Researcher: The binder covers a patch of aromatic and aliphatic side chains, edged with charged residues, on a MarR family transcriptional regulator from Cytophagia.

The target sequence is MSDEEFDVMDELYFVQPFDYLIEELEMTASELKEVLRGLLKRGWIKCFYNMNDEVFEDQLDFENAFQDYYYLATKTGLLAHNGR

The starting minibinder is SEKERELRRIKIEFIEANADEIFALPDDKKTRAMIEMQKASDALERRSDHIDEAELKREFAEILEKIRQ

The predicted pose of the binder on its target:
Amino acid sequence: MSDEEFDVMDELYFVQPFDYLIEELEMTASELKEVLRGLLKRGWIKCFYNMNDEVFEDQLDFENAFQDYYYLATKTGLLAHNGR
Amino acid sequence: SEKERELRRIKIEFIEANADEIFALPDDKKTRAMIEMQKASDALERRSDHIDEAELKREFAEILEKIRQ
């Protein structure tokens, strides 16, 4: 897990919108998008339309909608983050 | 913000203290638990200028107990 990936995962113990991550992390939108893409591909995060509605794989449009999503670490992602 | 950092610290401390229970949950229940805990922290933040850490951790424990059932 890279330093950027670690820092992003550290914010995603709980559901957070893209704009929150931009405010809390010293990353450009392009850098954050790249990190989130990698985390999503590994199954370490999942996406939500809002606090209640998860975006499932058949509905997921990361490349175009990533700024409108909320993100949450999966169990696998938290285990990787903590080394547990 | 400083308040957001304090809330984040409390949430992470709770997750770490209860990791075995949280990681025993199916991912769907873990997801619901995290969402409900986020809602509880947001509600506390809105209704109070100061964060009552003990109250928040008690609400988190109640959420986990309900979801585990």

How do they meet?

Modeller: Binder helices 1 and 2 gather around target Y13 and F14. Binder R8 pairs with target D10 and E11, while binder F23 through K30 meet the region around target K75. All structures and outcomes here come from computation, not measurement.

Researcher: What happens with M to R at position 34 and K to E at 39, in helix 2? M34 touches target F14 and L72; K39 touches target M51 and hydrogen-bonds to N52.

Modeller: The variant ranks far worse than the start, with no reliable placement. Burying a charge among hydrophobic residues may be costly, but the edits are not separated.

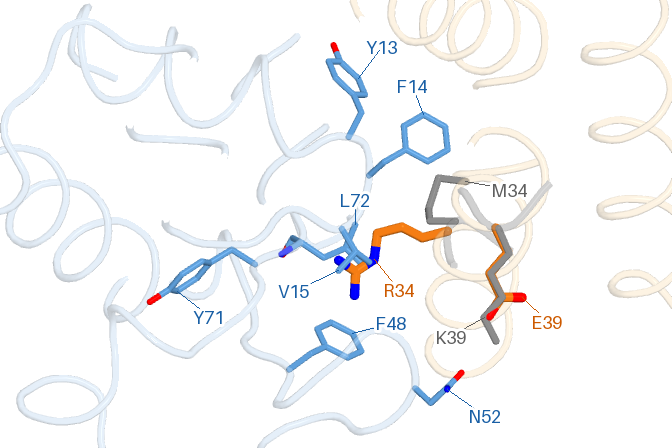
M34R and K39E are overlaid on the earlier pose, old side chains gray and new ones orange, with target residues including F14, N52 and L72 blue. Each close-up shows one of several predicted models, with close polar atoms joined by dashes; the discussion ignores those that don't recur across predictions.

Researcher: And M to W at position 37, which rests against target F14?

Modeller: It is predicted to be harmful, and the pose becomes uncertain. Tryptophan may be too bulky here.

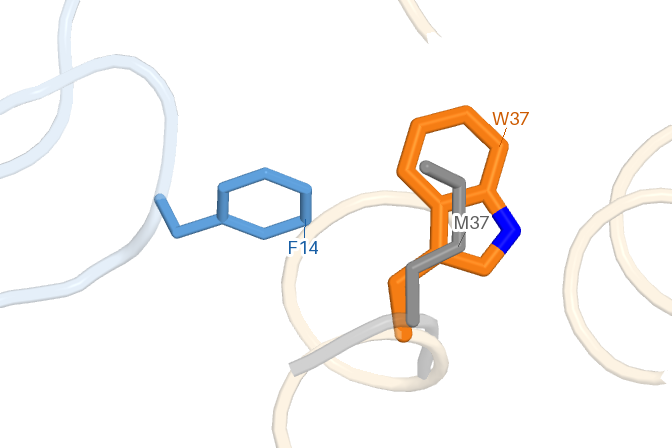
M37W is shown with target F14.

Researcher: What about K to V at position 11, on helix 1 against target F14, with M to L at 34, against target F14 and L72?

Modeller: That pair is inferior by the score and has no dependable pose. Both side chains shorten and might lose reach, so either could be responsible.

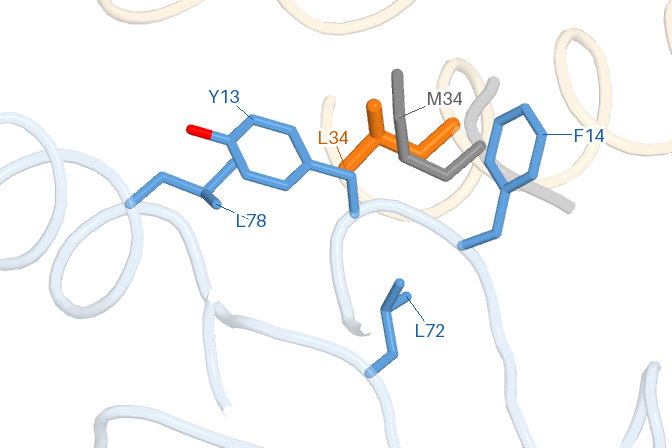
M34L appears with target Y13, F14, L72 and L78.

Researcher: Binder F23 lies against target K75, L78 and L79. What does F to L at position 23 do?

Modeller: It is predicted to be harmless, though it is not kept. Leucine retains the L79 contact and a backbone hydrogen bond to K75, suggesting the ring is dispensable.

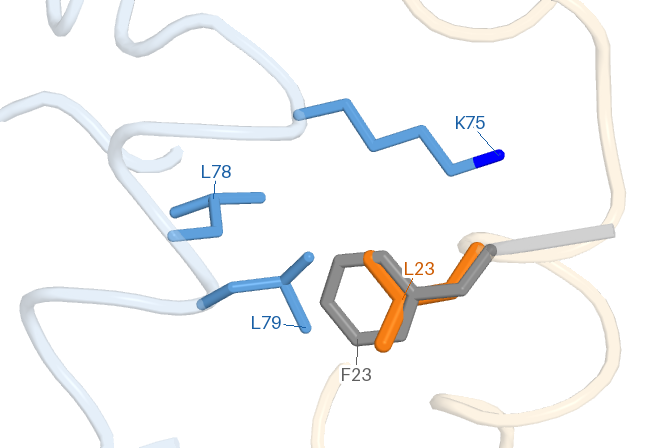
F23L is shown with target K75, L78 and L79.

Researcher: How about T to V at position 31? This threonine hydrogen-bonds to target K46 and touches F48 and L72.

Modeller: It ranks worse, and its placement is unclear. Valine is similar in size but lacks the hydroxyl, so the hydrogen bond probably matters.

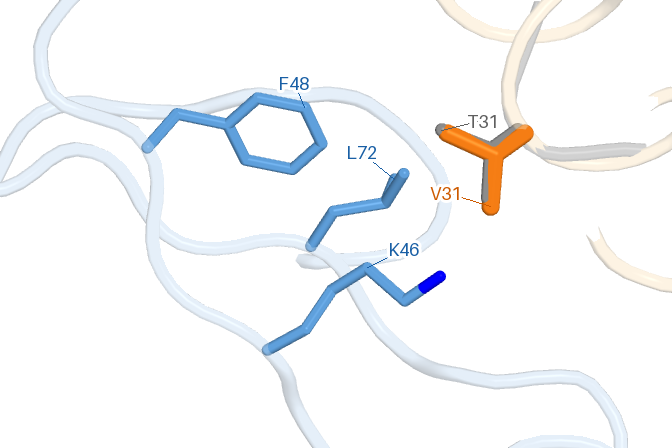
T31V is overlaid on the earlier pose with target K46, F48 and L72.

Researcher: Take A to Q at position 19, which grazes target R84, with M to Y at 37, beside target F14.

Modeller: The variant is inferior by the score, without a trustworthy pose. Another aromatic at 37 fits the crowding idea, though Q19 may contribute.

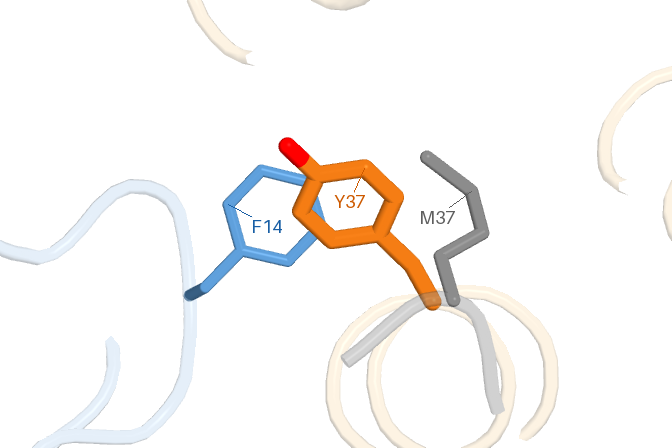
M37Y is overlaid on the earlier pose beside target F14.

Researcher: What of A to G at position 19, near target R84, with D to L at 27? D27, in helix 2, forms a salt bridge with target K46 and hydrogen-bonds to the K75 backbone.

Modeller: Together they are predicted to be very harmful, leaving the pose unresolved. Leucine can make neither polar interaction, and glycine may loosen helix 1.

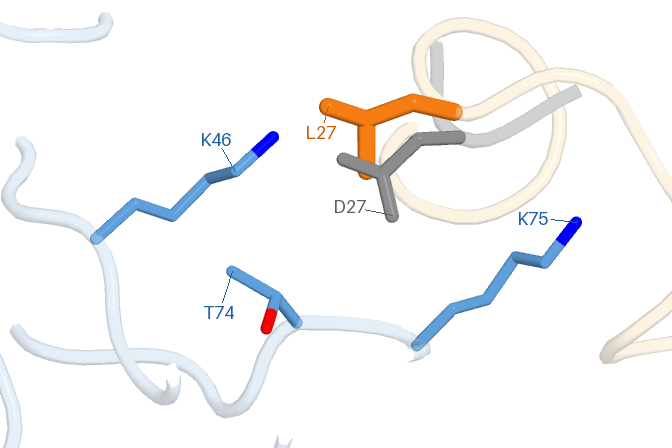
D27L is overlaid on the earlier pose with target K46, T74 and K75.

Researcher: Suppose those sites take A to R at position 19 and D to M at 27, plus Q to S at 38, which touches target F14 and M51?

Modeller: This ranks far worse, with no convincing placement. Losing the aspartate is again a plausible cause, but it is not isolated.

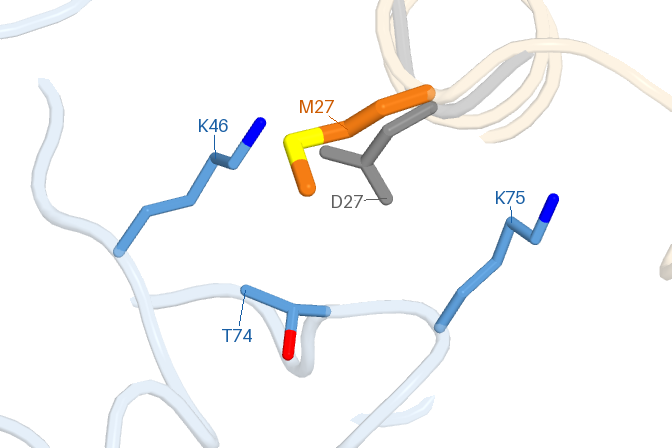
D27M is overlaid on the earlier pose with target K46, T74 and K75.

Researcher: In helix 1, what about L to H at position 7 and I to V at 15? L7 has no lasting target contact; I15 touches target Y13 and F14.

Modeller: The variant ranks better and becomes the running best. V15 keeps both contacts, binder Q38 gains a hydrogen bond to the backbone of target V15, and binder E4 no longer sits near the like-charged target E24. The binder may seat more comfortably, through either edit.

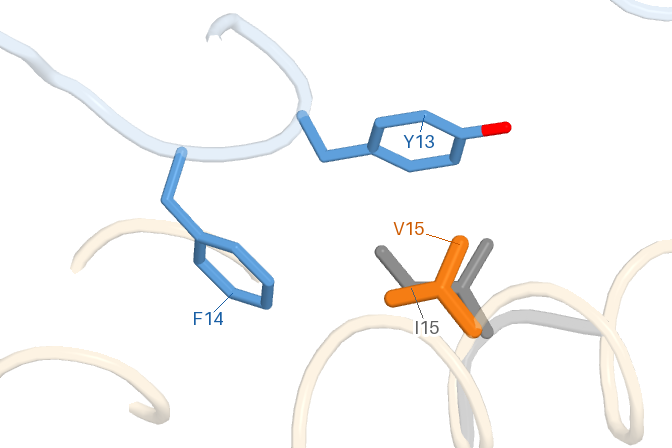
I15V is shown with target Y13 and F14.

Researcher: And K to V at position 30? That lysine hydrogen-bonds to the backbone of target A73 and lies against K75.

Modeller: It is predicted to be helpful and is carried forward. Valine loses the bond but still touches K75, plausibly relieving repulsion between the lysines. Elsewhere, binder K11 gains a hydrogen bond to the backbone of target Y13, while binder V15 and T31 lose some packing.

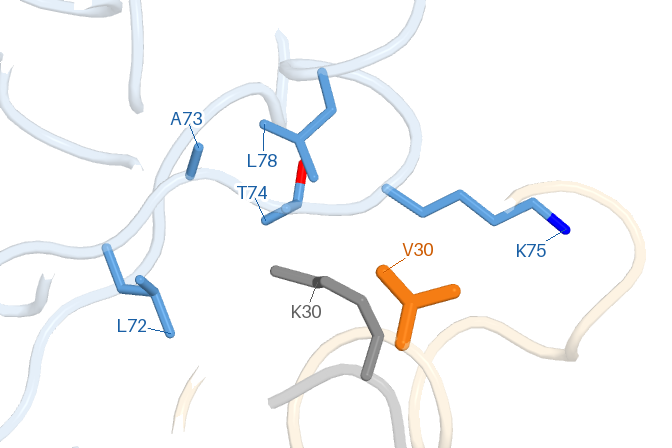
K30V appears with target residues including A73 and K75.

Researcher: K11 now has that bond and touches target Y13 and F14. What about K to V at position 11 with E to A at 62, off the interface in helix 3?

Modeller: The pair is superior by the score, and both are kept. V11 touches F14 without the bond, and binder R8 trades a hydrogen bond to target D10 for one to Y20. The earlier setback with V11 may therefore reflect L34 or the different background.

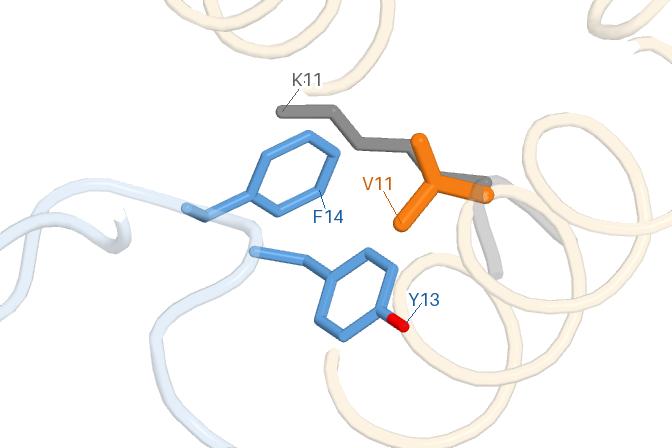
K11V is shown with target Y13 and F14.

Researcher: How do A to E at position 17 and H to T at 50 fare? Neither site steadily touches the target.

Modeller: They rank about level with the running best and are dropped. Neither new residue engages the target, which may explain it.

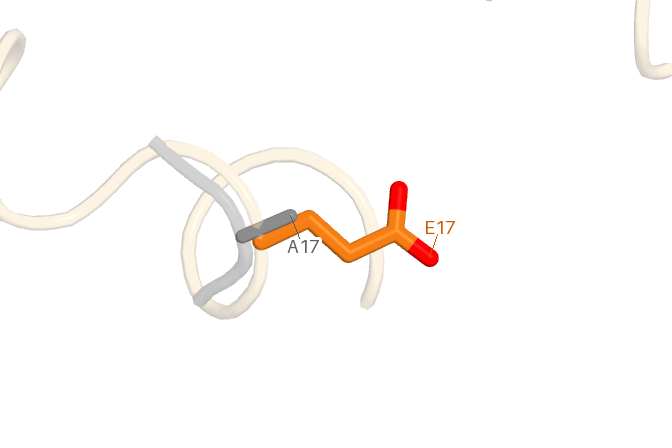
A17E is shown with no target residue close enough to draw.

Researcher: Consider E to A at position 16, A to G at 19 and A to L at 33. E16 grazes target N82, A19 rests on target R84, and A33 has no steady partner.

Modeller: The set is predicted to be harmless but is not kept. The A16 backbone hydrogen-bonds to R84, which G19 only brushes. Tolerance of glycine here points toward D27's loss as the earlier problem.

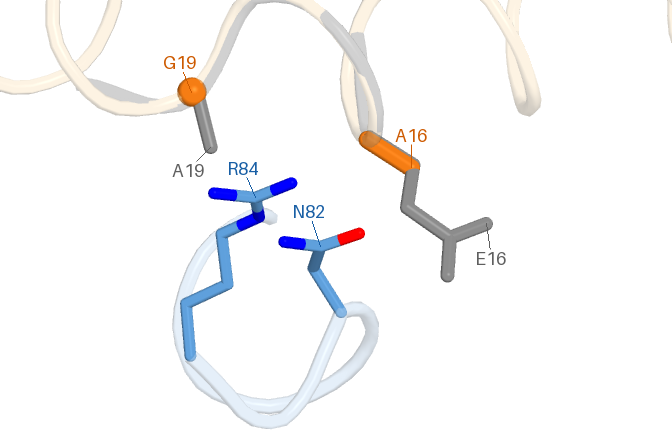
E16A and A19G appear with target N82 and R84.

Researcher: What if E to A at position 16 comes with I to V at 22 and E to M at 45, two sites lacking steady target contact?

Modeller: That ranks better, and all three join the running best. A16 still only grazes N82, and the others stay off the target. Binder R5 gains a salt bridge to target E24, and binder I12 and F23 reach target D10 and N82 respectively, while contacts with target R84 are lost. The edited residues' own contacts don't explain the gain.

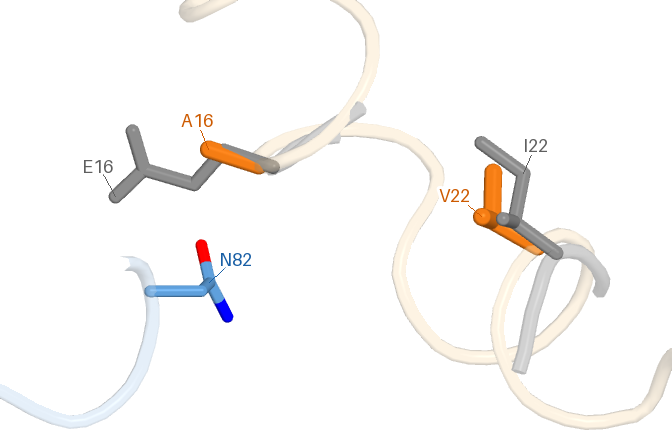
E16A and I22V are shown with target N82.

Researcher: And K to R at position 57, off the interface in helix 3?

Modeller: The ranking is essentially unchanged, so lysine stays. Arginine preserves the charge and also finds no target partner.

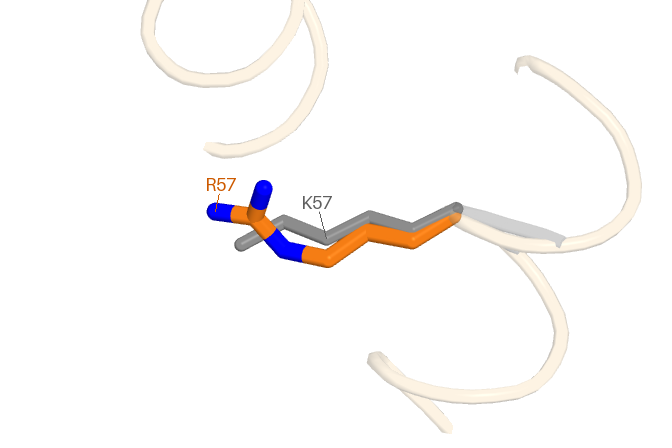
K57R is shown with no target residue in drawing range.

Researcher: What about M to F at position 34, M to W at 37 and Q to W at 38? M34 now touches target Y13 and L78, and M37 grazes F14. Q38 touches target F14, V15 and M51, and bonds to the V15 backbone.

Modeller: The variant is far inferior by the score. All three rings contact F14, but the bond to V15 disappears. That loss or crowding could explain it.

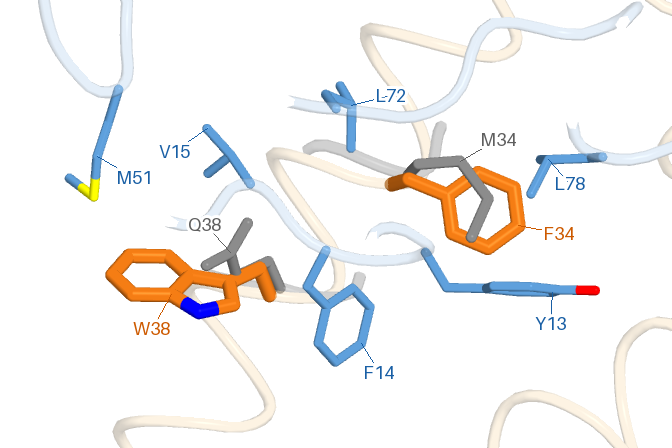
Q38W and M34F appear with target residues including Y13, F14, V15 and M51.

Researcher: Take P to D at position 26, in the loop grazing target K75, with K to E at 39, against target M51.

Modeller: They are predicted to be harmless and are not adopted. D26 still grazes K75, while E39 loses contact. This suggests R34 was the main trouble when E39 appeared before.

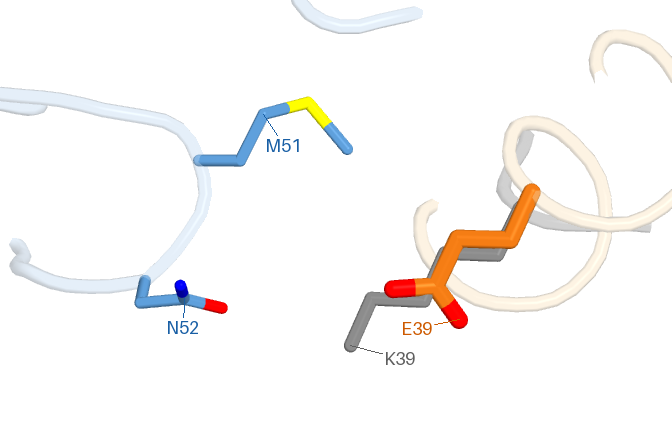
K39E is shown with target M51 and N52.

Researcher: And K to R at position 3, which has no steady contact, with V to F at 30, against target K75?

Modeller: The variant ranks about the same, so the running best stands. R3 stays off the target, while F30 reaches target T74, K75 and L78. Extra packing there apparently adds little.

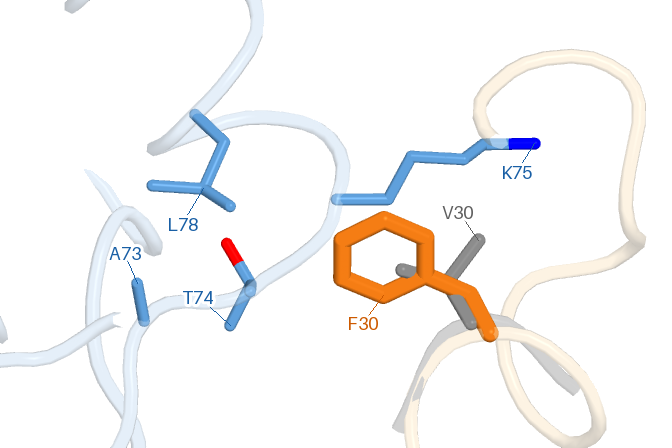
V30F appears with target A73, T74, K75 and L78.

Researcher: Which design is best overall?

Modeller: The one carrying H7, V11, V15, A16, V22, V30, M45 and A62. It ranks far better than the start, with a confidently predicted interface.

Its sequence is SEKEREHRRIVIEFVAANADEVFALPDDKVTRAMIEMQKASDALMRRSDHIDEAELKREFAAILEKIRQ

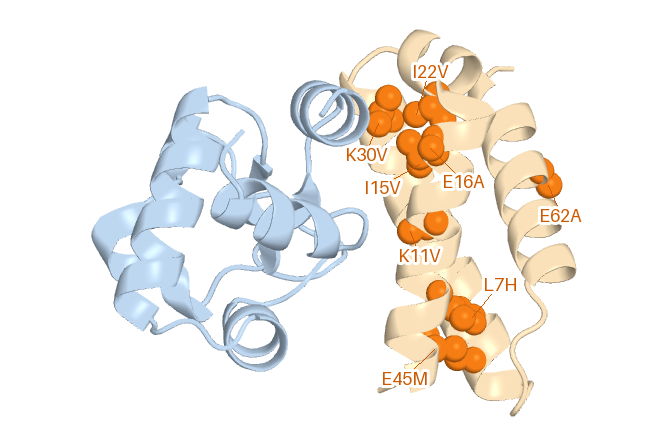
The final complex shows the target pale blue and the binder pale orange, with side chains changed from the start as orange spheres.

Researcher: What does this target want from a binder?

Modeller: The predictions favor compact hydrophobic residues at binder positions 11, 12 and 15 against target Y13 and F14, with arginines at 5 and 8 facing target E24 and E11. Around target K75, they favor an uncharged, hydrophobic residue over lysine at 30, and accept phenylalanine or leucine at 23. They support keeping binder D27 and T31 as polar partners for target K46, flexible methionines at 34 and 37, and Q38 for the backbone of target V15, though the evidence for 27, 34 and 38 comes from combined edits. They disfavor removing those polar groups, placing a charge at 34, or crowding target F14 with large rings from helix 2.